# Nanobody mutations against a HicB-like antitoxin

The target was the HicB-like antitoxin of toxin-antitoxin system domain-containing protein from the Patescibacteria group.

Target sequence: MSKNVEYRIEYEIDKETAQVTATVPELNHVSSFGDSFAEAESNVKEAALGYLEMLAKTQHEVPKPAFQTEGTYLKLFIPKIA

Starting nanobody, numbered sequentially along the chain: EVQLVESGGGLVQPGGSLRLSCAASGSISSIDIQAWYRQAPGKGRELVAGILSDGDTAYADSVKGRFTISRDNAKNTLYLQMNSLRPEDTAVYYCAFFILPTVEETIALYWGQGTLVTVSS

Predicted starting complex, target first:
């Protein structure tokens, strides 16, 4: 039912806006931005959780986290998957 | 650049109906997920209803059978028909679109400003 999942998160600074962009490649490249790494992480977590909730509630497959050994990970709690 | 504007909120008696609209404007190449959320005073935001690009829909248990989500893809507009309204439905309602540009691999979440729905005698 509910479970914790971890997806790799990538950060970059947008040279045009100087904002930090956070992207979750394994979750259909959901992204967001902020004025700091912490803000970008918070915003992308909100987007990722909303995306996952819709996939779960419509019984679509939740993307399987890629096998990764290094990097920064976003930890998410999915209240209901199936 | 992309803007979402909700409309249709207001004061309505229990048992009444309202229809919310959310129009998206700006440079939009495609839309993945469209949803309505609501936030009552002192509570967290919750999903009310959503519709995926393939047309599949989801509803919160508390609104099933009373609310219907629909859309007009030609106008980039999302609707929420709310029937049999109850005082517990009182909240600020927000639309949210997940947009995936066709030449990019990135989905971004956009929120509207919110429209207040008050259900009271």
């Amino acid at each position: 039912m509910s479970k914790n999942v971890e997806y790799r998160i990538e950060y970059e600074i947008d040279k045009e806006t100087a904002q930090v962009t956070a992207t979750v490649p394994e979750l259909n490249h959901v992204s967001s931005f902020g004025d700091s790494f912490a803000e970008a992480e918070s915003n992308v977590k909100e987007a990722a959780l909303g995306y996952l909730e819709m996939l779960a509630k419509t019984q679509h497959e939740v993307p399987k986290p890629a096998f990764q050994t290094e990097g920064t990970y976003l930890k998410l709690f999915i209240p209901k998957i199936a | 650049e992309v803007q979402l504007v909700e409309s249709g909120g207001g004061l309505v008696q229990p048992g009444g109906s309202l229809r919310l609209s959310c129009a998206a404007s700006g440079s939009i190449s495609s839309i993945d997920i469209q949803a309505w959320y609501r936030q009552a005073p002192g509570k967290g935001r919750e999903l009310v209803a959503g519709i995926l690009s393939d047309g599949d829909t989801a509803y919160a248990d508390s609104v099933k059978g009373r609310f219907t989500i629909s859309r007009d893809n030609a106008k980039n507009t999302l609707y929420l028909q709310m029937n049999s309204l109850r005082p517990e439905d009182t909240a600020v309602y927000y639309c949210a679109f997940f947009i995936l540009p066709t030449v990019e691999e990135t989905i971004a979440l956009y929120w509207g400003q919110g429209t207040l729905v008050t259900v009271s005698s």

All structures and binding effects described here were predicted from computer models of the interface, and none was measured.

## Step 1: Gly50→Asp

Gly50, in the binder's CDR2, only grazed the target's Met54. Predicted affinity after Gly50→Asp was reduced, and the starting design remained the current lead. The variant could not be placed on the target with confidence. A charged side chain may have had neither room nor a partner beside the hydrophobic methionine.

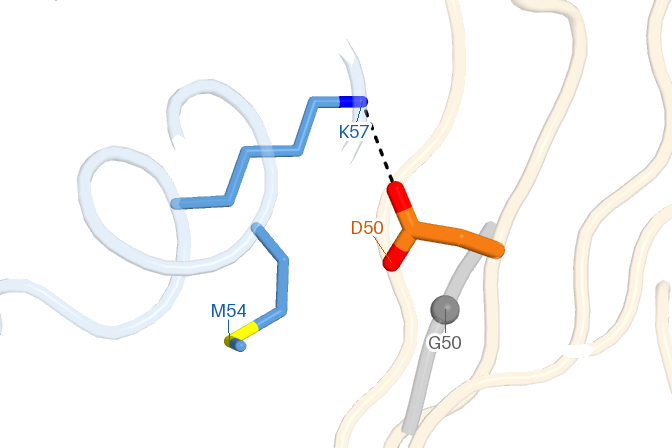
Gly50→Asp near the target's Met54 and Lys57, with the old side chain in gray, the new one in orange and target residues in blue. Here and below, any dashes link polar atoms that lie close in one sampled model; the discussion ignores those that don't recur across predictions.

## Step 2: Ile107→Tyr

Ile107, in CDR3, rested against the target's Asn28, and its backbone hydrogen-bonded to His29 and Ser31 in a target strand. Ile107→Tyr gave a likely poorer binder than the current lead and was dropped. No reliable binding mode emerged. Isoleucine favors an extended backbone, and a bulky ring may have disturbed the pairing with the strand.

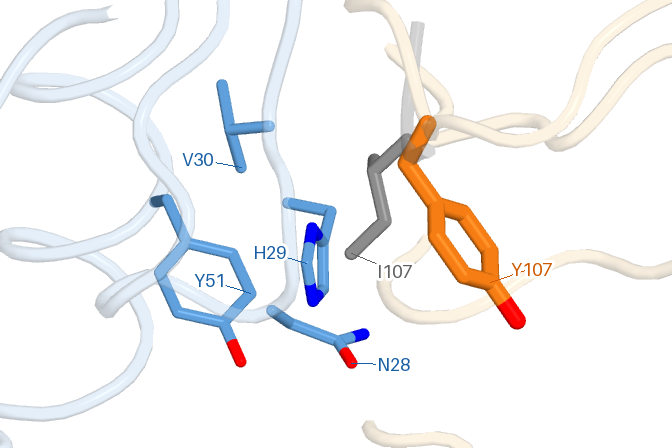
Ile107→Tyr with the target's Asn28, His29, Val30 and Tyr51.

## Step 3: Leu52→Met

Leu52, in CDR2, lay against the target's Met54 and Thr58, in a helix, and His60, in the loop beyond. With Leu52→Met, binding would probably be improved, and this variant became the current lead.

Met52 touched the same residues, so the contacts alone did not explain the gain. Its flexible, unbranched chain may have fitted the surface more closely. The improvement came despite the loss of a salt bridge between the binder's framework Arg45 and the target's Glu46.

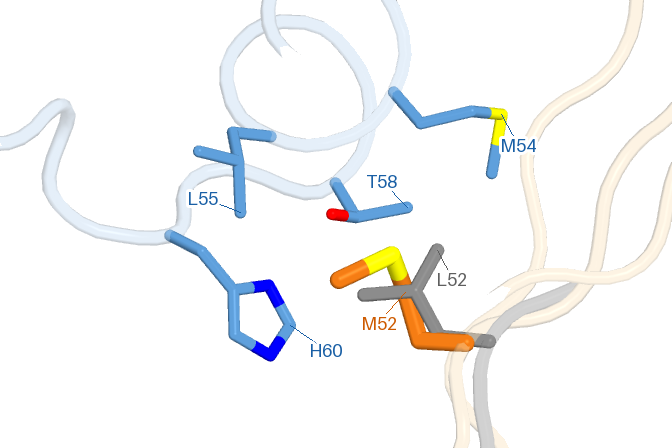
Leu52→Met with the target's Met54, Leu55, Thr58 and His60.

## Step 4: Phe98→Met and Leu109→Trp

In CDR3, Phe98 sat against the target's Val30, Ala47 and Tyr51, while Leu109 touched Ala47. The double variant showed greatly reduced predicted binding and was discarded. Its position on the target was uncertain. Removing a ring and adding a much larger one nearby could each have spoiled the fit around the target's Ala47, but their effects could not be separated.

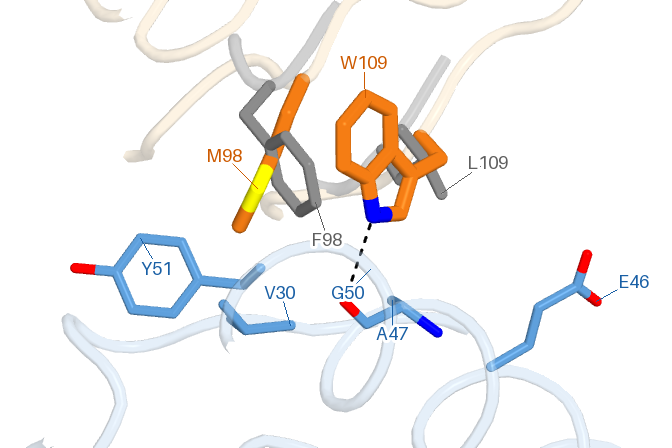
Phe98→Met and Leu109→Trp with the target's Val30, Ala47, Gly50 and Tyr51.

## Step 5: Ile107→Thr

In the current lead, the backbone of Ile107 was hydrogen-bonded to the target's His29 and Ser31. The modelled interaction of the Ile107→Thr variant lost a great deal of strength, and the mutation was not kept. No dependable pose was found. Threonine retains isoleucine's branched shape but is smaller and more polar, and backbone contacts did not explain why that mattered so much in this design.

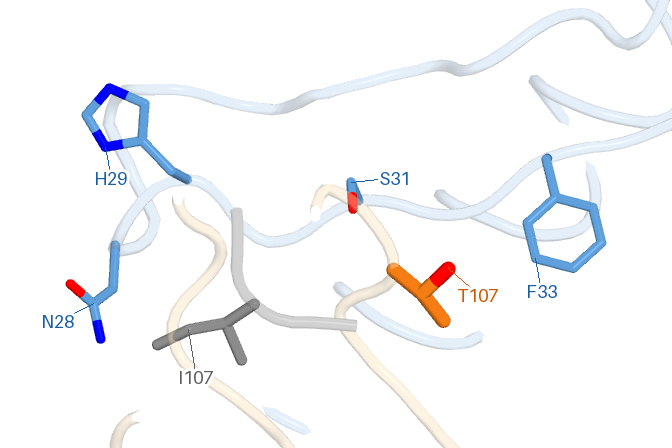
Ile107→Thr laid onto the earlier design's pose, with the target's Asn28, His29, Ser31 and Phe33.

## Step 6: Phe98→Tyr

The binder's Phe98 bridged the target's strand residue Val30 and helix residues Ala47 and Tyr51. Under Phe98→Tyr, the interface was predicted to become stronger, and the variant took over as the current lead.

Tyr98 preserved that packing and added hydrogen bonds to the target backbone at Ala47 and Tyr51. The hydroxyl was the only chemical difference, so the gain probably came from anchoring an already well-placed ring to the helix.

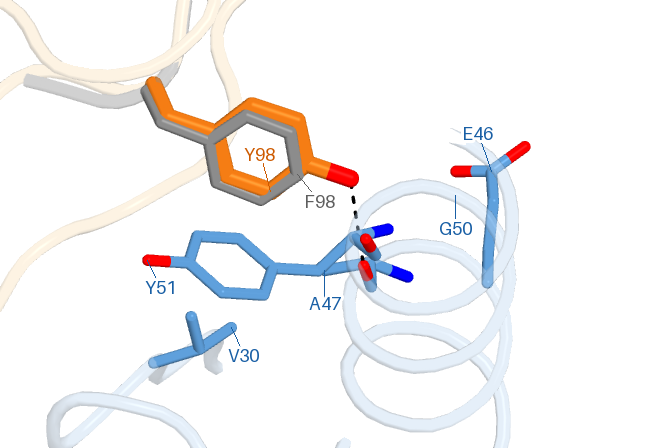
Phe98→Tyr with the target's Val30, Ala47, Gly50 and Tyr51.

## Step 7: Asp56→Ile

Asp56, in CDR2, leaned on the target's Thr58 and His60. Predicted affinity after Asp56→Ile was essentially unchanged, so the current lead stayed. Ile56 met the same residues. Exchanging a carboxylate for a hydrocarbon with so little effect suggested that this contact did not rely on charge.

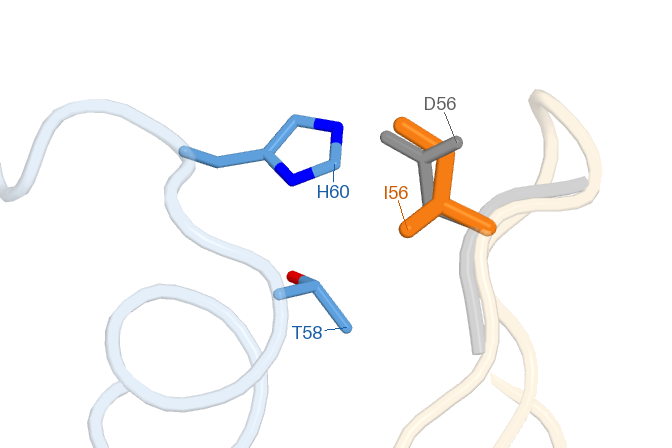
Asp56→Ile with the target's Thr58 and His60.

## Step 8: Gly50→Ala and Tyr98→Phe

The binder's Gly50 made glancing contact with the target's Met54, and Tyr98 packed on Val30, Ala47 and Tyr51 while hydrogen-bonding to the helix backbone. Together, the mutations gave a likely far poorer binder than the current lead and were rejected.

The model settled on no convincing complex. Reverting to Phe98 gave up the hydroxyl, but the lead from step 3 had held its pose with phenylalanine and differed from this variant only at position 50. That implicated Ala50, where even a methyl group may have been too much.

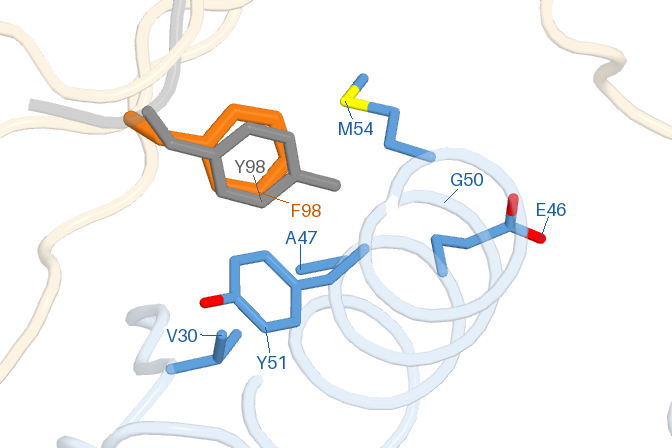
Tyr98→Phe with the target's Val30, Ala47, Tyr51 and Met54.

## Step 9: Leu109→Ile

The CDR3 residue Leu109 contacted the target's Ala47. With Leu109→Ile, binding would probably be compromised, so leucine was retained.

Ile109 still reached Ala47, and the binder's Ile107 even picked up contact with the target's Asn28. The contacts therefore did not account for the decline. Branching closer to the backbone may have fitted the helix surface less well.

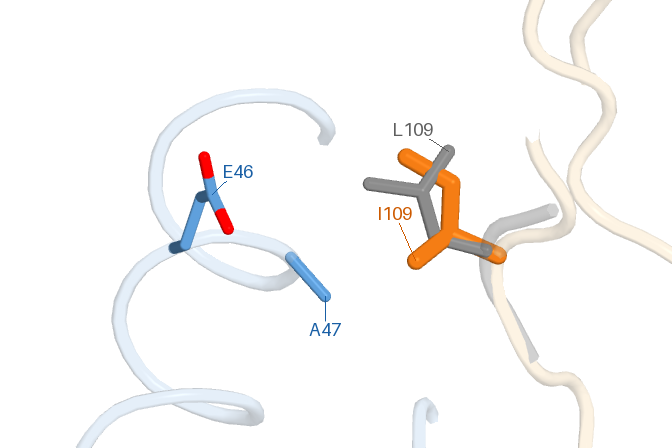
Leu109→Ile with the target's Glu46 and Ala47.

## Step 10: Gly50→Trp and Met52→Thr

In CDR2, Gly50 skimmed the target's Met54, and Met52 covered Met54, Thr58 and His60. This variant showed sharply reduced predicted binding and was set aside. It had no trustworthy placement on the target. Tryptophan plausibly crowded the helix, in keeping with the earlier substitutions of Gly50, but the short Thr52 could also have lost packing. Neither could be blamed alone.

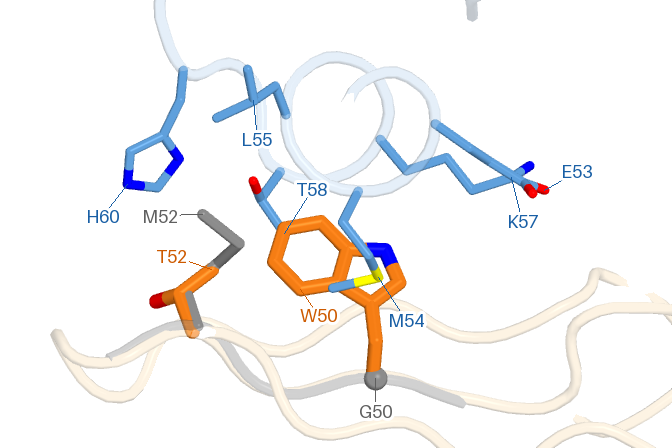
Met52→Thr and Gly50→Trp laid onto the earlier design's pose, with the target's Glu53, Met54, Lys57, Thr58 and His60.

## Step 11: Asp54→Asn and Tyr98→Met

The binder's Asp54, in CDR2, hydrogen-bonded to the target's His60, while Tyr98 engaged Val30, Ala47 and Tyr51. The computed interaction of the double variant lost much of the current lead's strength, and neither mutation was carried forward.

The binding mode was again unresolved. Methionine lacks tyrosine's ring and hydroxyl, and neutral asparagine may be a weaker partner for histidine than aspartate. Either change could have contributed.

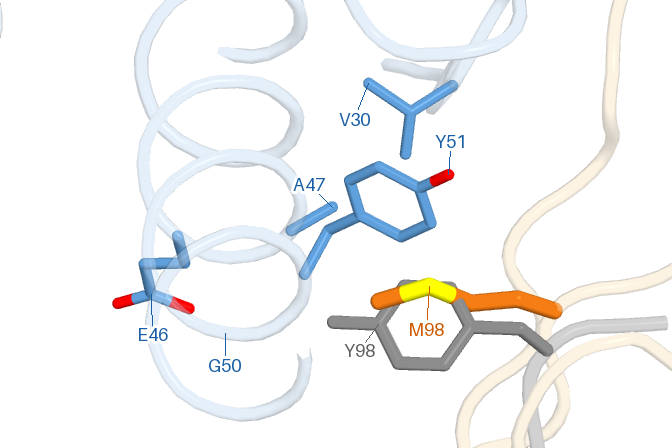
Tyr98→Met with the target's Val30, Ala47, Gly50 and Tyr51.

## Step 12: Thr106→Lys and Ala108→Phe

In CDR3, Thr106 hydrogen-bonded to the target's Ser31, which Ala108 only brushed. Under these mutations, the interface was predicted to become stronger, and both entered the current lead.

Lys106 formed a salt bridge with the target's Glu12 and lay along Thr21, Thr23 and Ser31. Phe108 spread over Ser31, Ser32 and Phe33. Between them, the binder's Ile107 gained contact with the target's Asn28 and lost a hydrogen bond to Ser31, though its backbone-to-backbone pairing survived.

Alternate residues in an extended strand point the same way, so both larger side chains could reach the target's sheet. Wider coverage and complementary charge probably explained the gain, but neither mutation was tried separately.

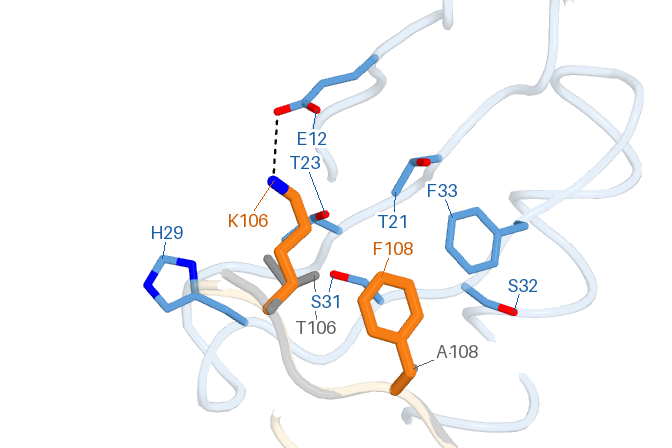
Thr106→Lys and Ala108→Phe with the target's Glu12, Thr21, Thr23, Ser31, Ser32 and Phe33.

## Step 13: Asp56→Ile

In the updated lead, Asp56 still rested on the target's Thr58 and His60. Predicted affinity after Asp56→Ile was about the same, and aspartate stayed. Isoleucine maintained those contacts, while the binder's Ala58 lost touch with the target's Met54. As in step 7, a more hydrophobic side chain seemed to offer no net benefit here.

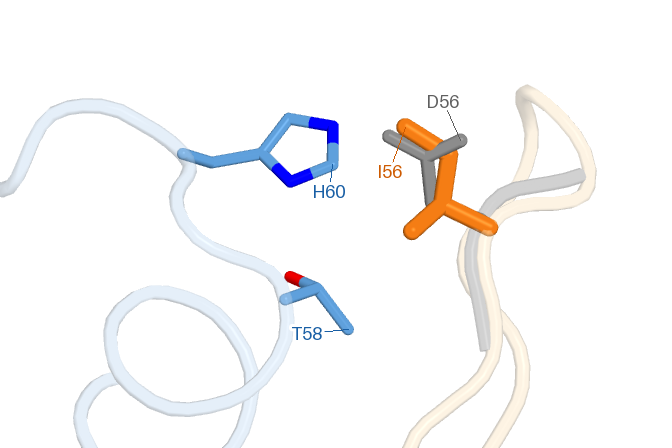
Asp56→Ile with the target's Thr58 and His60.

## Step 14: Asp56→Ile and Ile107→Thr

The binder's Asp56 touched the target's Thr58 and His60, and Ile107 lay against Asn28 while pairing with the backbone of His29 and Ser31. The combination was likely on par with the current lead and did not replace it.

Ile56 kept the same neighbors, and the binder's Ala58 again lost the target's Met54. Thr107 preserved the strand pairing and exchanged packing on Asn28 for a hydrogen bond to its backbone. Since Ile56 alone had been neutral, threonine also appeared to be tolerated here, unlike in step 5.

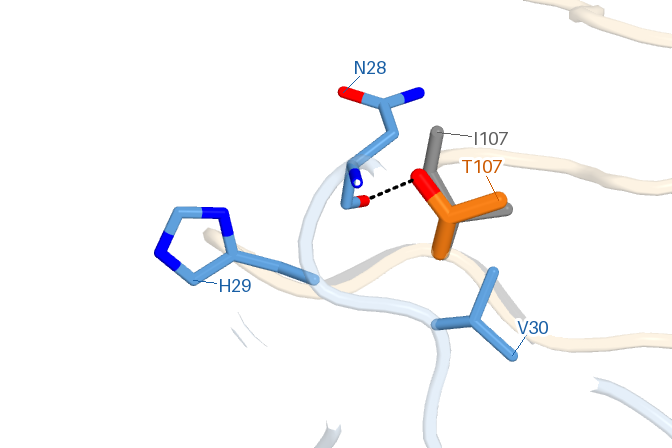
Ile107→Thr with the target's Asn28, His29 and Val30.

## Step 15: Ile33→Phe

Ile33, in CDR1, nestled against Tyr51 and Met54 on the target's helix. With Ile33→Phe, binding would probably be weakened, and the mutation was dropped.

Phe33 contacted the same residues, but the binder's Ala58 no longer reached Met54. The larger ring may have fitted poorly. The Ala58 contact was an unlikely explanation by itself, because it had also disappeared in neutral variants.

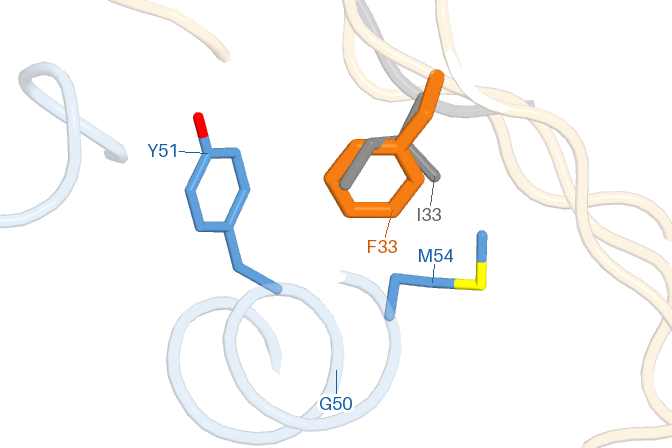
Ile33→Phe with the target's Gly50, Tyr51 and Met54.

## Step 16: Tyr98→Met and Leu109→Ser

The binder's Tyr98 packed on the target's Val30, Ala47 and Tyr51 and hydrogen-bonded to the helix backbone, while Leu109 also covered Ala47. The variant showed greatly reduced predicted binding, leaving the current lead in place.

Met98 still touched Val30 and Tyr51 but lost Ala47 and the hydrogen bonds. Ser109 scarcely reached Ser31 and Ala47. In CDR1, Asp32 also lost its hydrogen bond and packing with the target's Tyr51. Together, the substitutions probably left the center of the interface underfilled, although their individual shares were unknown.

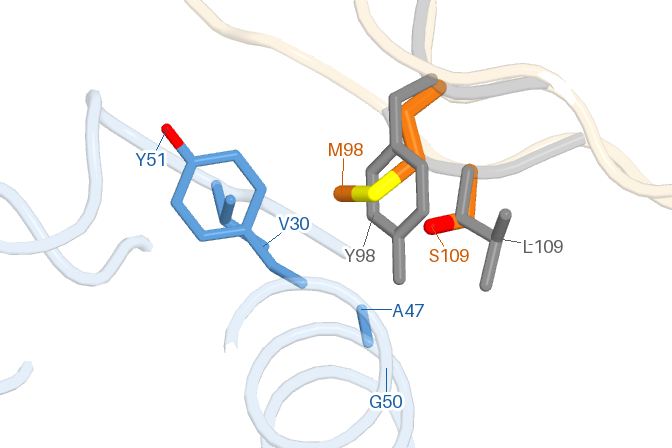
Tyr98→Met and Leu109→Ser with the target's Val30, Ala47, Gly50 and Tyr51.

## Step 17: Ile107→Thr

The binder's Ile107 touched the target's Asn28 and paired with the backbone of His29 and Ser31. The modelled interaction of the Ile107→Thr variant kept roughly the strength of the current lead, which was retained.

Thr107 again held the pairing and hydrogen-bonded to the Asn28 backbone. The same mutation had been very costly in step 5, before the binder acquired Tyr98, Lys106 and Phe108. Their added contacts may have secured CDR3 enough to make isoleucine dispensable.

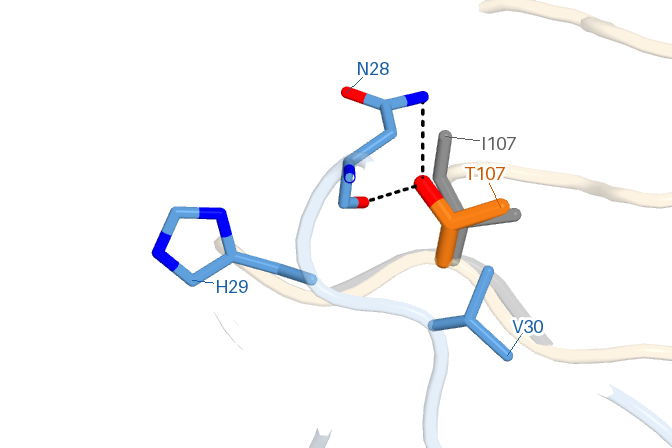
Ile107→Thr with the target's Asn28, His29 and Val30.

## Step 18: Asp56→Thr

The binder's Asp56 lay against the target's Thr58 and His60. Under Asp56→Thr, the interface was predicted to become neither stronger nor weaker, and the mutation was not adopted. Thr56 touched only His60. With acidic, hydrophobic and neutral polar residues performing alike, this side chain probably contributed little.

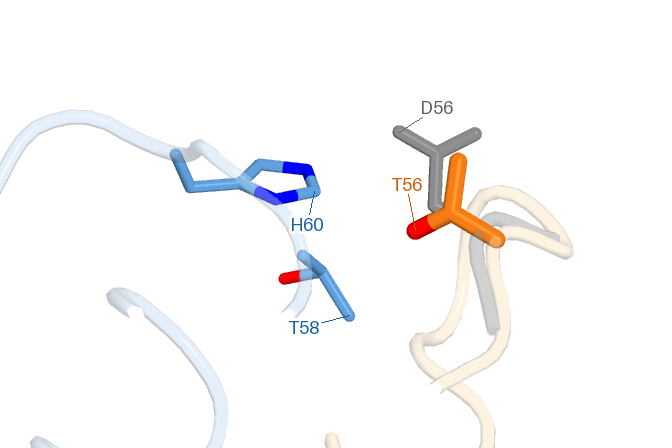
Asp56→Thr with the target's Thr58 and His60.

## Final design

The best design was the lead from step 12, carrying Leu52→Met, Phe98→Tyr, Thr106→Lys and Ala108→Phe. It was predicted to bind far better than the starting nanobody, with a confidently modelled interface.

Final sequence: EVQLVESGGGLVQPGGSLRLSCAASGSISSIDIQAWYRQAPGKGRELVAGIMSDGDTAYADSVKGRFTISRDNAKNTLYLQMNSLRPEDTAVYYCAFYILPTVEEKIFLYWGQGTLVTVSS

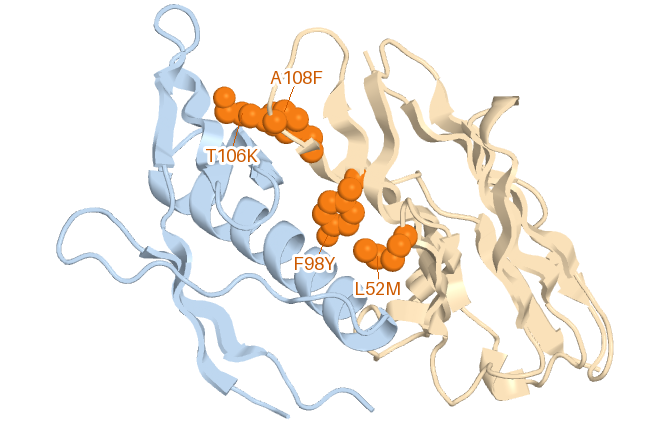
The final complex, with the target in pale blue, the binder in pale orange and side chains that differ from the start as orange spheres.

## What the target wants from a binder

On the target's helix, the predictions favored close packing with well-placed polar groups. Tyrosine was preferred at binder position 98, covering the target's Val30, Ala47 and Tyr51 and hydrogen-bonding to the helix backbone. Leucine suited position 109, isoleucine position 33 and methionine position 52, with glycine at 50 apparently leaving room near the target's Met54. The binder's Asp32 and Asp54 supplied hydrogen bonds to the target's Tyr51 and His60, respectively, though neither was tested alone.

On the target's sheet, the predictions favored backbone pairing between binder residue 107 and the target's His29 and Ser31. Flanking it with Lys106, reaching the target's Glu12, and aromatic Phe108, covering Ser31 to Phe33, was beneficial as a pair. Isoleucine was the safer choice at 107, with threonine tolerated only in the later lead. Binder position 56 accepted aspartate, isoleucine or threonine.

The predictions argued against adding a side chain at binder position 50, aromatic rings at 33 or 107, and isoleucine at 109. Every variant with Met98 was also predicted to bind far worse, although each carried a second mutation.